The binder covered a patch of an Actinomycetes dipeptidase built from helices and loops. Arginines and histidines supplied much of its polar character, while prolines, glycines and tyrosines offered surfaces for nonpolar side chains to lie against.

Target sequence: MSAPRVTGVPVDEREDDPAPLVDATGFHPRLGVDDREDDGSGARPHRHLRRPVLERLADAADALPGDLRLVLVEGWRRPSLQRTIFERYRDELGAADPARTAEELHHLAARHISPPEVAPHPAGTAVDVLLTTPEGIELDVACPINATPEESGGRCYTDHPDVGGEARLLRVELGRALAGAGFVNYPTEWWHWSYGDRYWARATGAPHARYGTVLDLPE

Starting binder, a 66-residue miniprotein: MSERAQWIRNMLSGFMTEEELDKLDYDEVERLILEAYETGSLEVVFKLYDILEKAAGEPIPPILQR

The predicted pose of the binder on its target:
């Protein structure tokens, strides 16, 4: 019996644990935030995570060696932004081949970009993270965060064999800390880890995701 | 399967079962992944995903960034 596919994993949110989005800024002294994904709205969506996810991220920060710091680059992403990104790509595919149906285009677009209903960042459960020194200097893990396969020569893939030396050791330390806190890695992105979403449930064998899409920040 | 191609099986194991993974030609899959990200060719990208989806029996999540 194979495990359910990621998109087919049901969500079962507990009504007695609402797990609200909270701002990660200042949450833990060894956990930083980085604003490169700031959308300019003033609300800082990228700094937010569901509280249980943020608590686990802080545990991961504590588990790192004393010369390493964990930095959150992007947490929660507005579902409307995710939809815009998805629909832009879908429309690009449609322009390239106008004979395709809307259903075909949705399918093809979903190969590169998760639709907002199942994407992990809109659930407030996915973290894009990097490592720094205690002084805040970003550490070299063989490619920068968010590098594409083309930009990185494939080194964005967590276990790519060309990642060696100190960069490999840093990725191992990052993974040990995050896995120890209950996160799972998205294996095509060394920086992307999640807890309680559909991918996490699939990877761990849990029968349900714990958290679904959050439509907006709390007031 | 070459030792170098093992990382691809490991990566895909996040998305596919062992039975599905056993259906793949890993030298071909590795070649297509490399060509897809070196060229940006949609033809190559779609060929890769057609192979993976045939083995899985359904769509898989994204494995190439846009």
């Amino acid at each position: 019996m194979s495990a359910p596919r990621v998109t087919g994993v049901p969500v079962d949110e507990r009504e007695d644990d609402p797990a609200p989005l909270v701002d990660a800024t200042g949450f833990h002294p060894r956990l930083g935030v980085d604003d490169r994904e700031d959308d300019g709205s003033g609300a800082r969506p990228h700094r937010h995570l569901r509280r249980p996810v943020l608590e686990r991220l802080a545990d991961a920060a504590d588990a790192l060696p004393g010369d390493l710091r964990l930095v959150l680059v992007e947490g929660w992403r507005r579902p409307s932004l995710q939809r815009t990104i998805f629909e832009r790509y879908r429309d690009e595919l449609g322009a390239a081949d106008p004979a395709r149906t809307a259903e075909e285009l949705h399918h093809l677009a979903a190969r590169h970009i998760s639709p907002p209903e199942v994407a992990p960042h809109p659930a407030g459960t996915a973290v894009d993270v990097l490592l720094t020194t205690p002084e805040g200097i970003e550490l070299d893990v063989a490619c920068p965060i968010n590098a594409t396969p083309e930009e990185s020569g494939g080194r964005c893939y967590t276990d790519h064999p060309d990642v060696g030396g100190e960069a490999r050791l840093l990725r191992v330390e990052l993974g040990r800390a995050l896995a120890g806190a209950g996160f799972v890695n998205y294996p095509t992105e060394w920086w992307h880890w999640s807890y309680g979403d559909r991918y996490w449930a699939r990877a761990t064998g849990a029968p349900h995701a714990r958290y679904g899409t959050v439509l907006d920040l709390p007031e | 399967m070459s030792e170098r191609a093992q990382w691809i099986r490991n990566m895909l194991s996040g998305f596919m079962t062992e039975e599905e993974l056993d259906k793949l030609d890993y030298d071909e899959v590795e070649r297509l992944i490399l060509e897809a990200y070196e060229t940006g060719s949609l033809e190559v990208v779609f060929k890769l995903y057609d192979i993976l989806e045939k083995a899985a029996g359904e769509p898989i999540p994204p494995i190439l960034q846009r």

Every structure and outcome described here was computed by a prediction model, and no binding was measured.

In the starting complex, the binder's first helix laid W7, M11 and F15 across a surface that included target Y157, P161 and Y186 to T188. Binder Y37, on the third helix, met the target loop carrying P149, G153 and G154. The fourth helix faced target H107, R111 and H112, and the binder's C-terminal tail ran past target Y186 to E189. Each round made one swap in the running best, which at first was the starting binder.

Round 1 made M16E, and predicted binding went down sharply. Binder M16 sat in the loop after the first helix and only grazed target R202. A glutamate might have seemed a natural partner for that arginine, but the variant could not be placed on the target with confidence. So light a contact did not explain so large a loss. The methionine may have helped to hold the binder's own fold together, and it was retained.

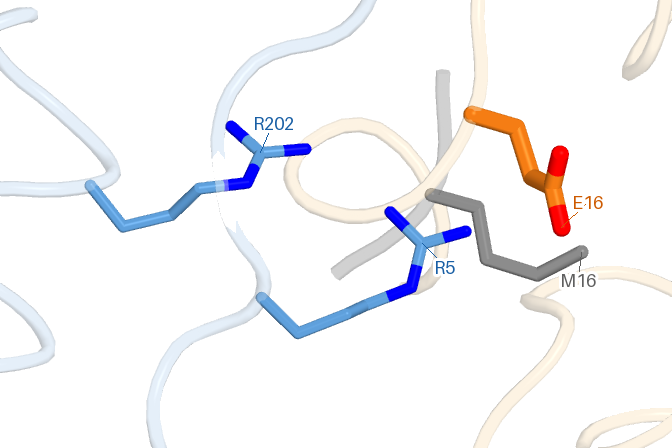
M16E near target R5 and R202, with the variant laid onto the earlier pose, the old side chain in gray, the new one in orange and target residues in blue. Each close-up shows one of several predicted models, with close polar atoms joined by dashes; the text counts only contacts that most of the models share.

In round 2, the L64F variant's predicted affinity rose above the running best. Binder L64, in the tail, had rested against target P149, and the phenylalanine kept that partner. Aromatic rings stack well on prolines, so a broader, flatter contact was a plausible source of the gain. Elsewhere, binder W7 reached target D159, binder F46 reached target H112, and binder Y37 gave up packing against target Y157 while gaining a hydrogen bond to target H160. L64F was carried forward.

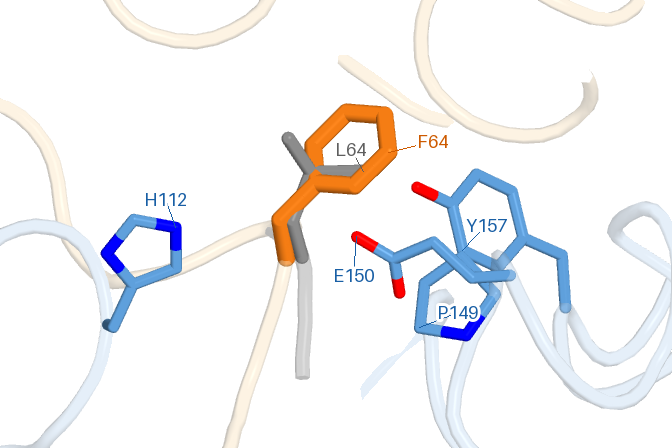
L64F with target H112, P149, E150 and Y157.

Round 3 put P62Y on the binder: modelled binding far down against the running best. This tail proline had nestled against target R111 and H112, with its backbone hydrogen-bonded to target Y186. With tyrosine there, no reliable complex emerged. Proline is compact and restricts the backbone, so the swap probably both loosened the tail and added a ring too large for the space. P62 stayed.

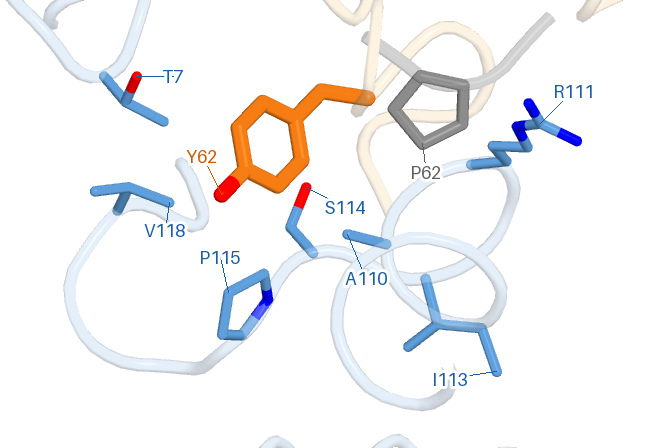
P62Y among target A110, R111, I113, S114 and P115.

When round 4 made F15M, computed binding went down. Binder F15, at the end of the first helix, had lain against target Y186, P187, T188 and Y199, and its backbone had formed a hydrogen bond with target R5. Methionine held on to only Y186 and P187 of that group, although binder Y37 regained its contact with target Y157. A slender, flexible chain apparently could not fill the site as the ring had, despite being nonpolar too. The swap was dropped.

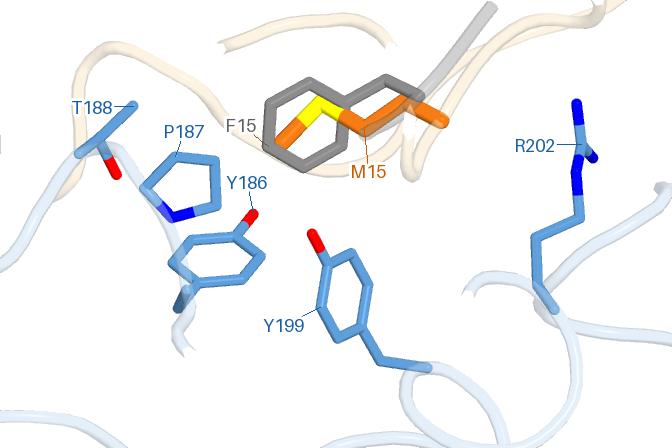
F15M with target Y186, P187, T188, Y199 and R202.

The D50E variant of round 5 sank far below the running best in predicted affinity. Binder D50, on the fourth helix, had formed a salt bridge with target R111. Glutamate kept the charge and added just one methylene, yet the model no longer settled on a bound arrangement. This suggested that the exact position of the carboxylate mattered, perhaps because binder Y49, E53 and P62 were gathered around the same arginine. D50 was retained.

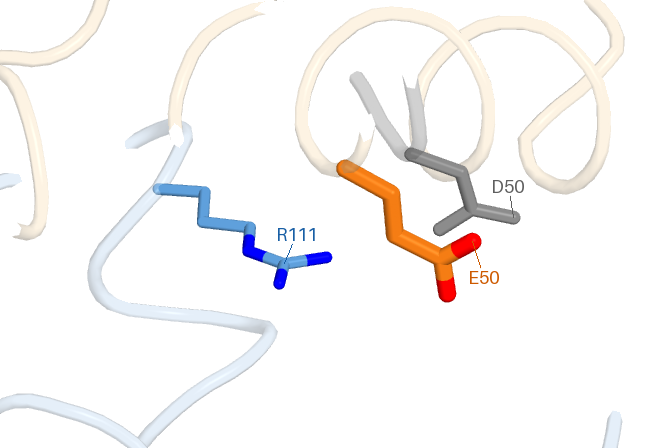
D50E beside target R111.

Round 6 tried D50W at the same binder position: predicted binding again far down. Tryptophan removed the charge that had paired with target R111 and put a bulky ring in its place, and the variant's placement was uncertain. An indole can stack against an arginine, but nothing here indicated that this could stand in for the salt bridge. Together, the two swaps pointed to a need for a side chain both short and acidic, and aspartate remained.

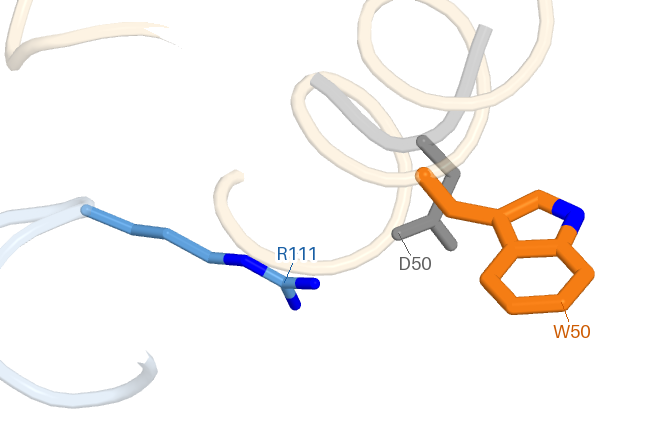
D50W beside target R111.

With R66Q in round 7, expected binding fell steeply. Binder R66, the last residue, had lain against target H112 and I113 and shared a backbone-to-backbone hydrogen bond with that histidine. The glutamine instead sat against target E189 and H192, its backbone bonded to E189. The backbone of binder I63 gained a hydrogen bond to target T188, but binder W7 lost target D159, and binder Y37 lost target G153 and H160. The tail's new position seemed to come at the expense of contacts across the interface, and R66 was kept.

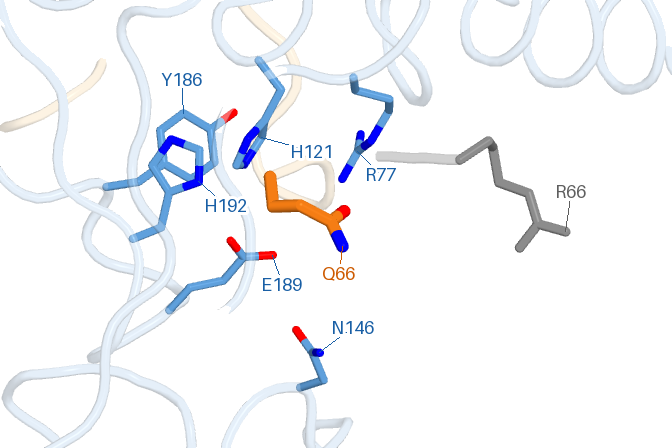
R66Q with target R77, H121, N146, Y186, E189 and H192, the old binder laid onto the new pose.

In round 8, the I63Q variant's modelled affinity dropped far beneath the running best. Binder I63 had pressed against target T188 while its backbone made a hydrogen bond to target Y157. The glutamine variant yielded no trustworthy complex. Glutamine could in principle make the same backbone bond, so the likelier cause was the loss of a branched, nonpolar side chain that seated this part of the tail. The swap was set aside.

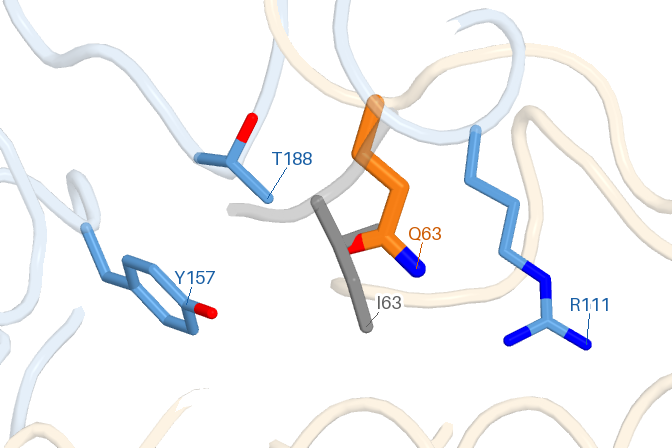
I63Q with target R111, Y157 and T188.

Round 9 placed E53D on the binder's fourth helix: computed binding far down against the running best. Binder E53 had reached both target H107, through a hydrogen bond, and target R111, through a salt bridge. After the swap, the model could not dock the binder with any certainty. Aspartate was probably too short to span those partners, so E53 stayed. Read alongside D50E, this suggested that each acid facing target R111 needed its own particular length.

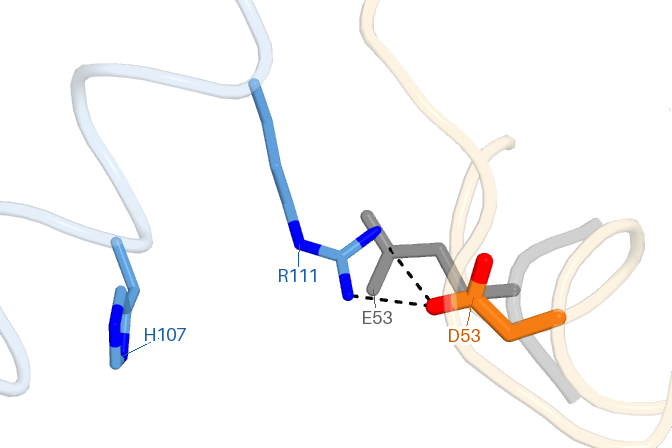
E53D with target H107 and R111.

Making E20Q in round 10 sent predicted binding far down. Binder E20, on the second helix, had formed a salt bridge with target R5. Glutamine has nearly the same size and shape but no charge, and with it no dependable binding mode appeared. The charge was therefore the likely requirement, even though binder E58 had also paired with that arginine. The running best was unchanged.

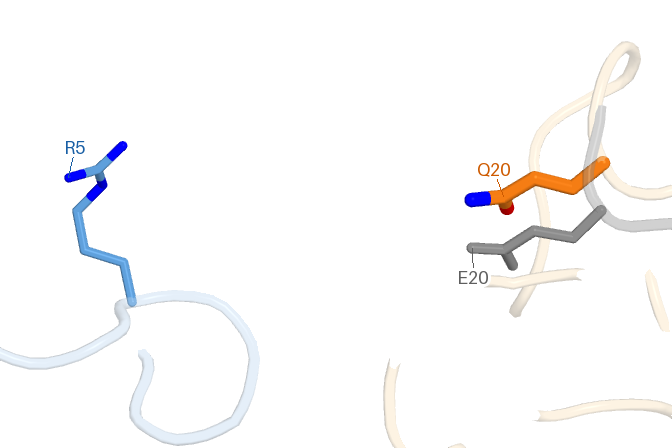
E20Q beside target R5.

The Y49R variant in round 11 had an expected affinity far below the running best. Binder Y49, on the fourth helix, had leaned on target R111 and hydrogen-bonded to its backbone. The arginine variant had no well-defined position on the target. The swap removed an aromatic face and brought a positive charge next to a positive target residue, and either change could have been responsible. Y49 was retained.

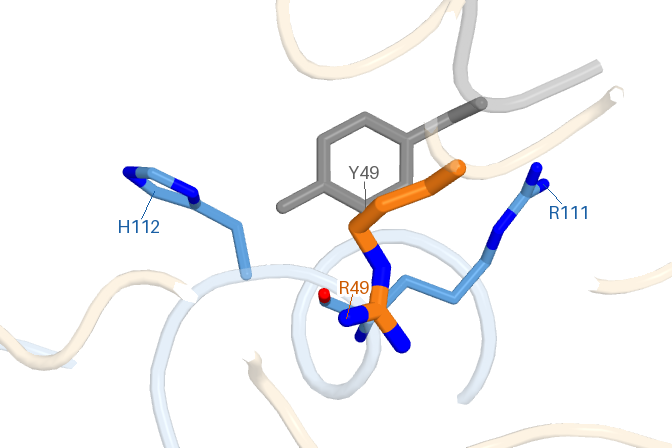
Y49R with target R111 and H112.

Round 12 put Y37I on the binder's third helix: predicted binding up against the running best. The tyrosine had covered target P149, G153 and G154 and made a hydrogen bond to target H160. Isoleucine kept the packing without the hydrogen bond, and binder Q65 lost a contact with target Y186. The contacts alone did not account for the improvement. Glycines leave a loop's backbone exposed, and a compact nonpolar side chain may have fitted that surface more comfortably. Y37I was carried forward with L64F.

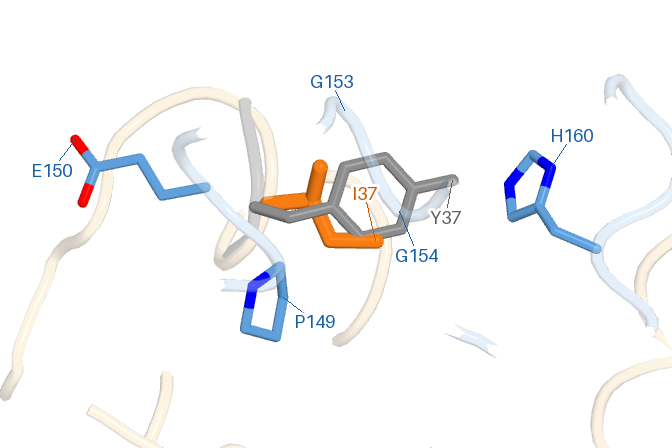
Y37I with target P149, E150, G153, G154 and H160.

When round 13 made F64I, modelled binding went down. Binder F64 had rested on target P149, whereas isoleucine only brushed that proline and target R111, H112 and Y157. Phenylalanine had now been favored over both leucine and isoleucine. The position therefore seemed to reward the reach and flat face of a ring beyond simple nonpolar character, and F64 stayed.

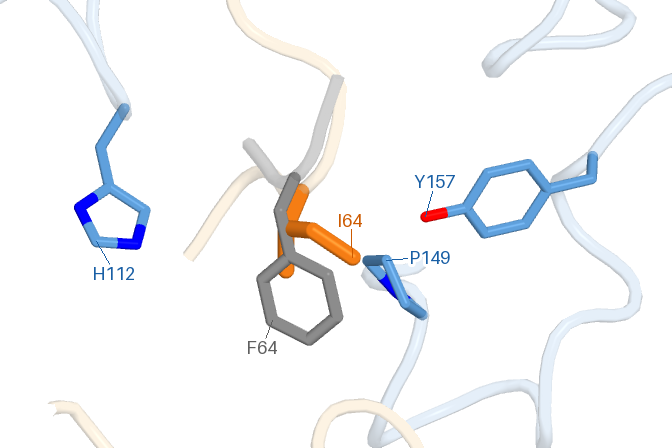
F64I with target H112, P149 and Y157.

In round 14, the R4Y variant's computed affinity climbed above the running best. Binder R4, early in the first helix, had made a salt bridge with target D162. Tyrosine replaced it with a hydrogen bond to the same aspartate and also lay against target P161 and D162. Binder E3 came into contact with target P161, binder P61 with target V6, and the backbone of binder M16 formed a hydrogen bond with target R202. A ring that combined packing with a polar bond was plausibly worth more here than a charge pair competing with water. R4Y joined the running best.

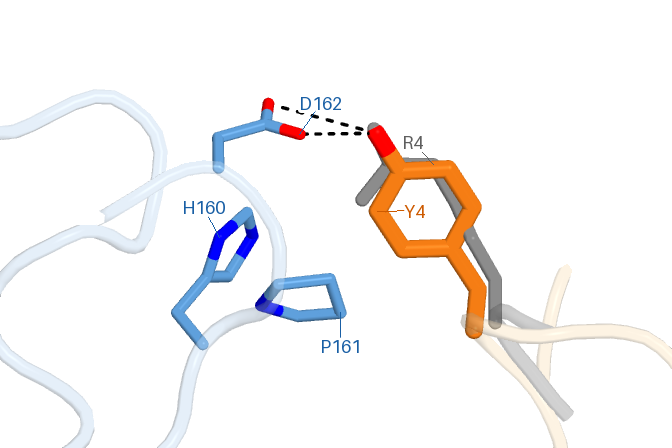
R4Y with target H160, P161 and D162.

Round 15 introduced I60Q in the binder's tail: expected binding down against the running best. Binder I60 had made only glancing contact with target R5, and glutamine found no lasting partner on the target. The neighbouring binder P61 also lost its contact with target V6. The isoleucine may have acted indirectly, by holding the tail in a shape that presented its neighbours. It was kept.

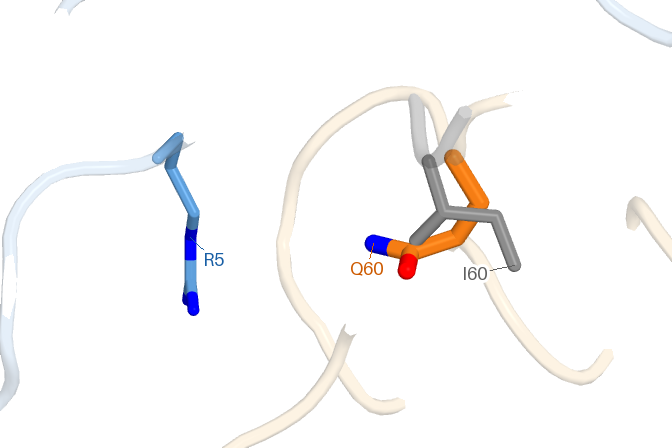
I60Q near target R5.

With I37T in round 16, predicted binding declined. Threonine still touched target P149 and G153 but no longer reached target G154, which binder I37 had covered. The packing of binder Y4 also shifted from target D162 to target H160. Threonine is branched like isoleucine but smaller and more polar. Since tyrosine had also done less well than isoleucine, a medium-sized, fully nonpolar side chain looked like the best match for this loop, and I37 remained.

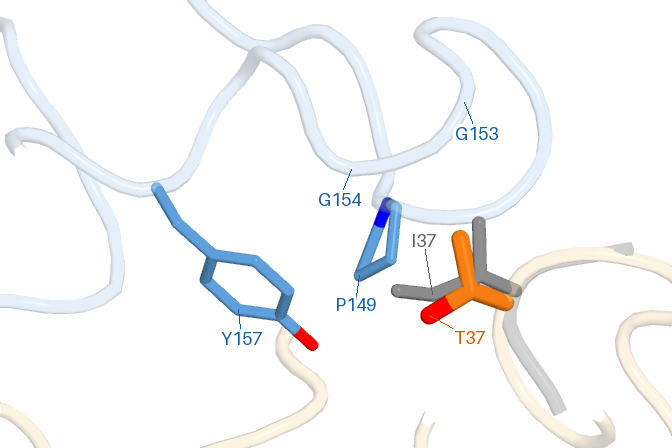
I37T with target P149, G153, G154 and Y157.

The W7V variant of round 17 fell far below the running best in modelled affinity. Binder W7, on the first helix, had spread across target Y157, D159, H160 and P161, and valine reached only the proline. Binder E3 also lost target P161, and binder Y4 lost both its packing and its hydrogen bond with target D162. The large indole appeared to anchor this end of the helix, so that its neighbours' contacts depended on it. The swap was dropped.

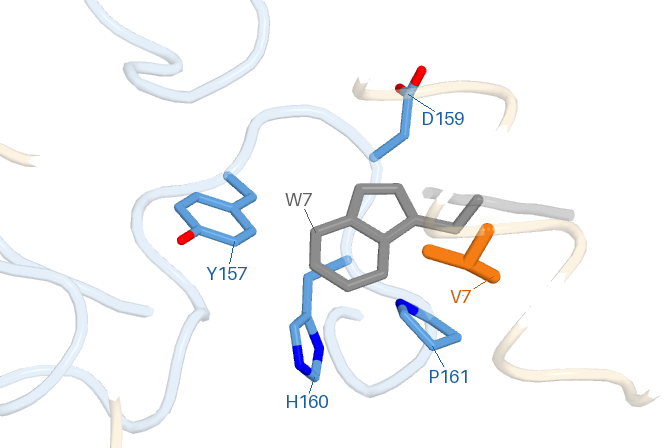
W7V with target Y157, D159, H160 and P161.

The best design overall was R4Y+Y37I+L64F. It ranked far above the starting binder in predicted binding, and its interface was modelled with confidence.

Final binder sequence: MSEYAQWIRNMLSGFMTEEELDKLDYDEVERLILEAIETGSLEVVFKLYDILEKAAGEPIPPIFQR

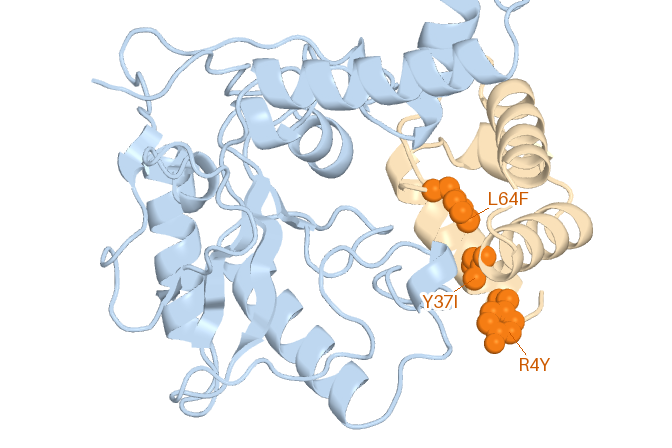
The whole final complex, with the target in pale blue, the binder in pale orange and the side chains of R4Y+Y37I+L64F as orange spheres.

Against this target, the predictions favored aromatic side chains on the proline-bearing surfaces. On the binder's first helix, that meant tyrosine at 4 against target P161 and D162, tryptophan at 7 across target Y157 to P161, and phenylalanine at 15 against target Y186 to T188 and Y199. Around target P149, they favored phenylalanine at binder position 64 and the more compact isoleucine at 37. The target's arginines were best met by precisely placed acids: binder E20 for target R5, and the short D50 and longer E53 for target R111, with binder Y49 alongside. The binder's tail did best with I60, P62, I63 and R66 in place.

The predictions weighed against shrinking the aromatic anchors, neutralizing or resizing the acids tested, replacing binder P62 with a bulky ring, and setting a positive charge beside target R111. They also disfavored polar replacements for binder M16, I37, I60 and I63, even where the original side chain hardly met the target.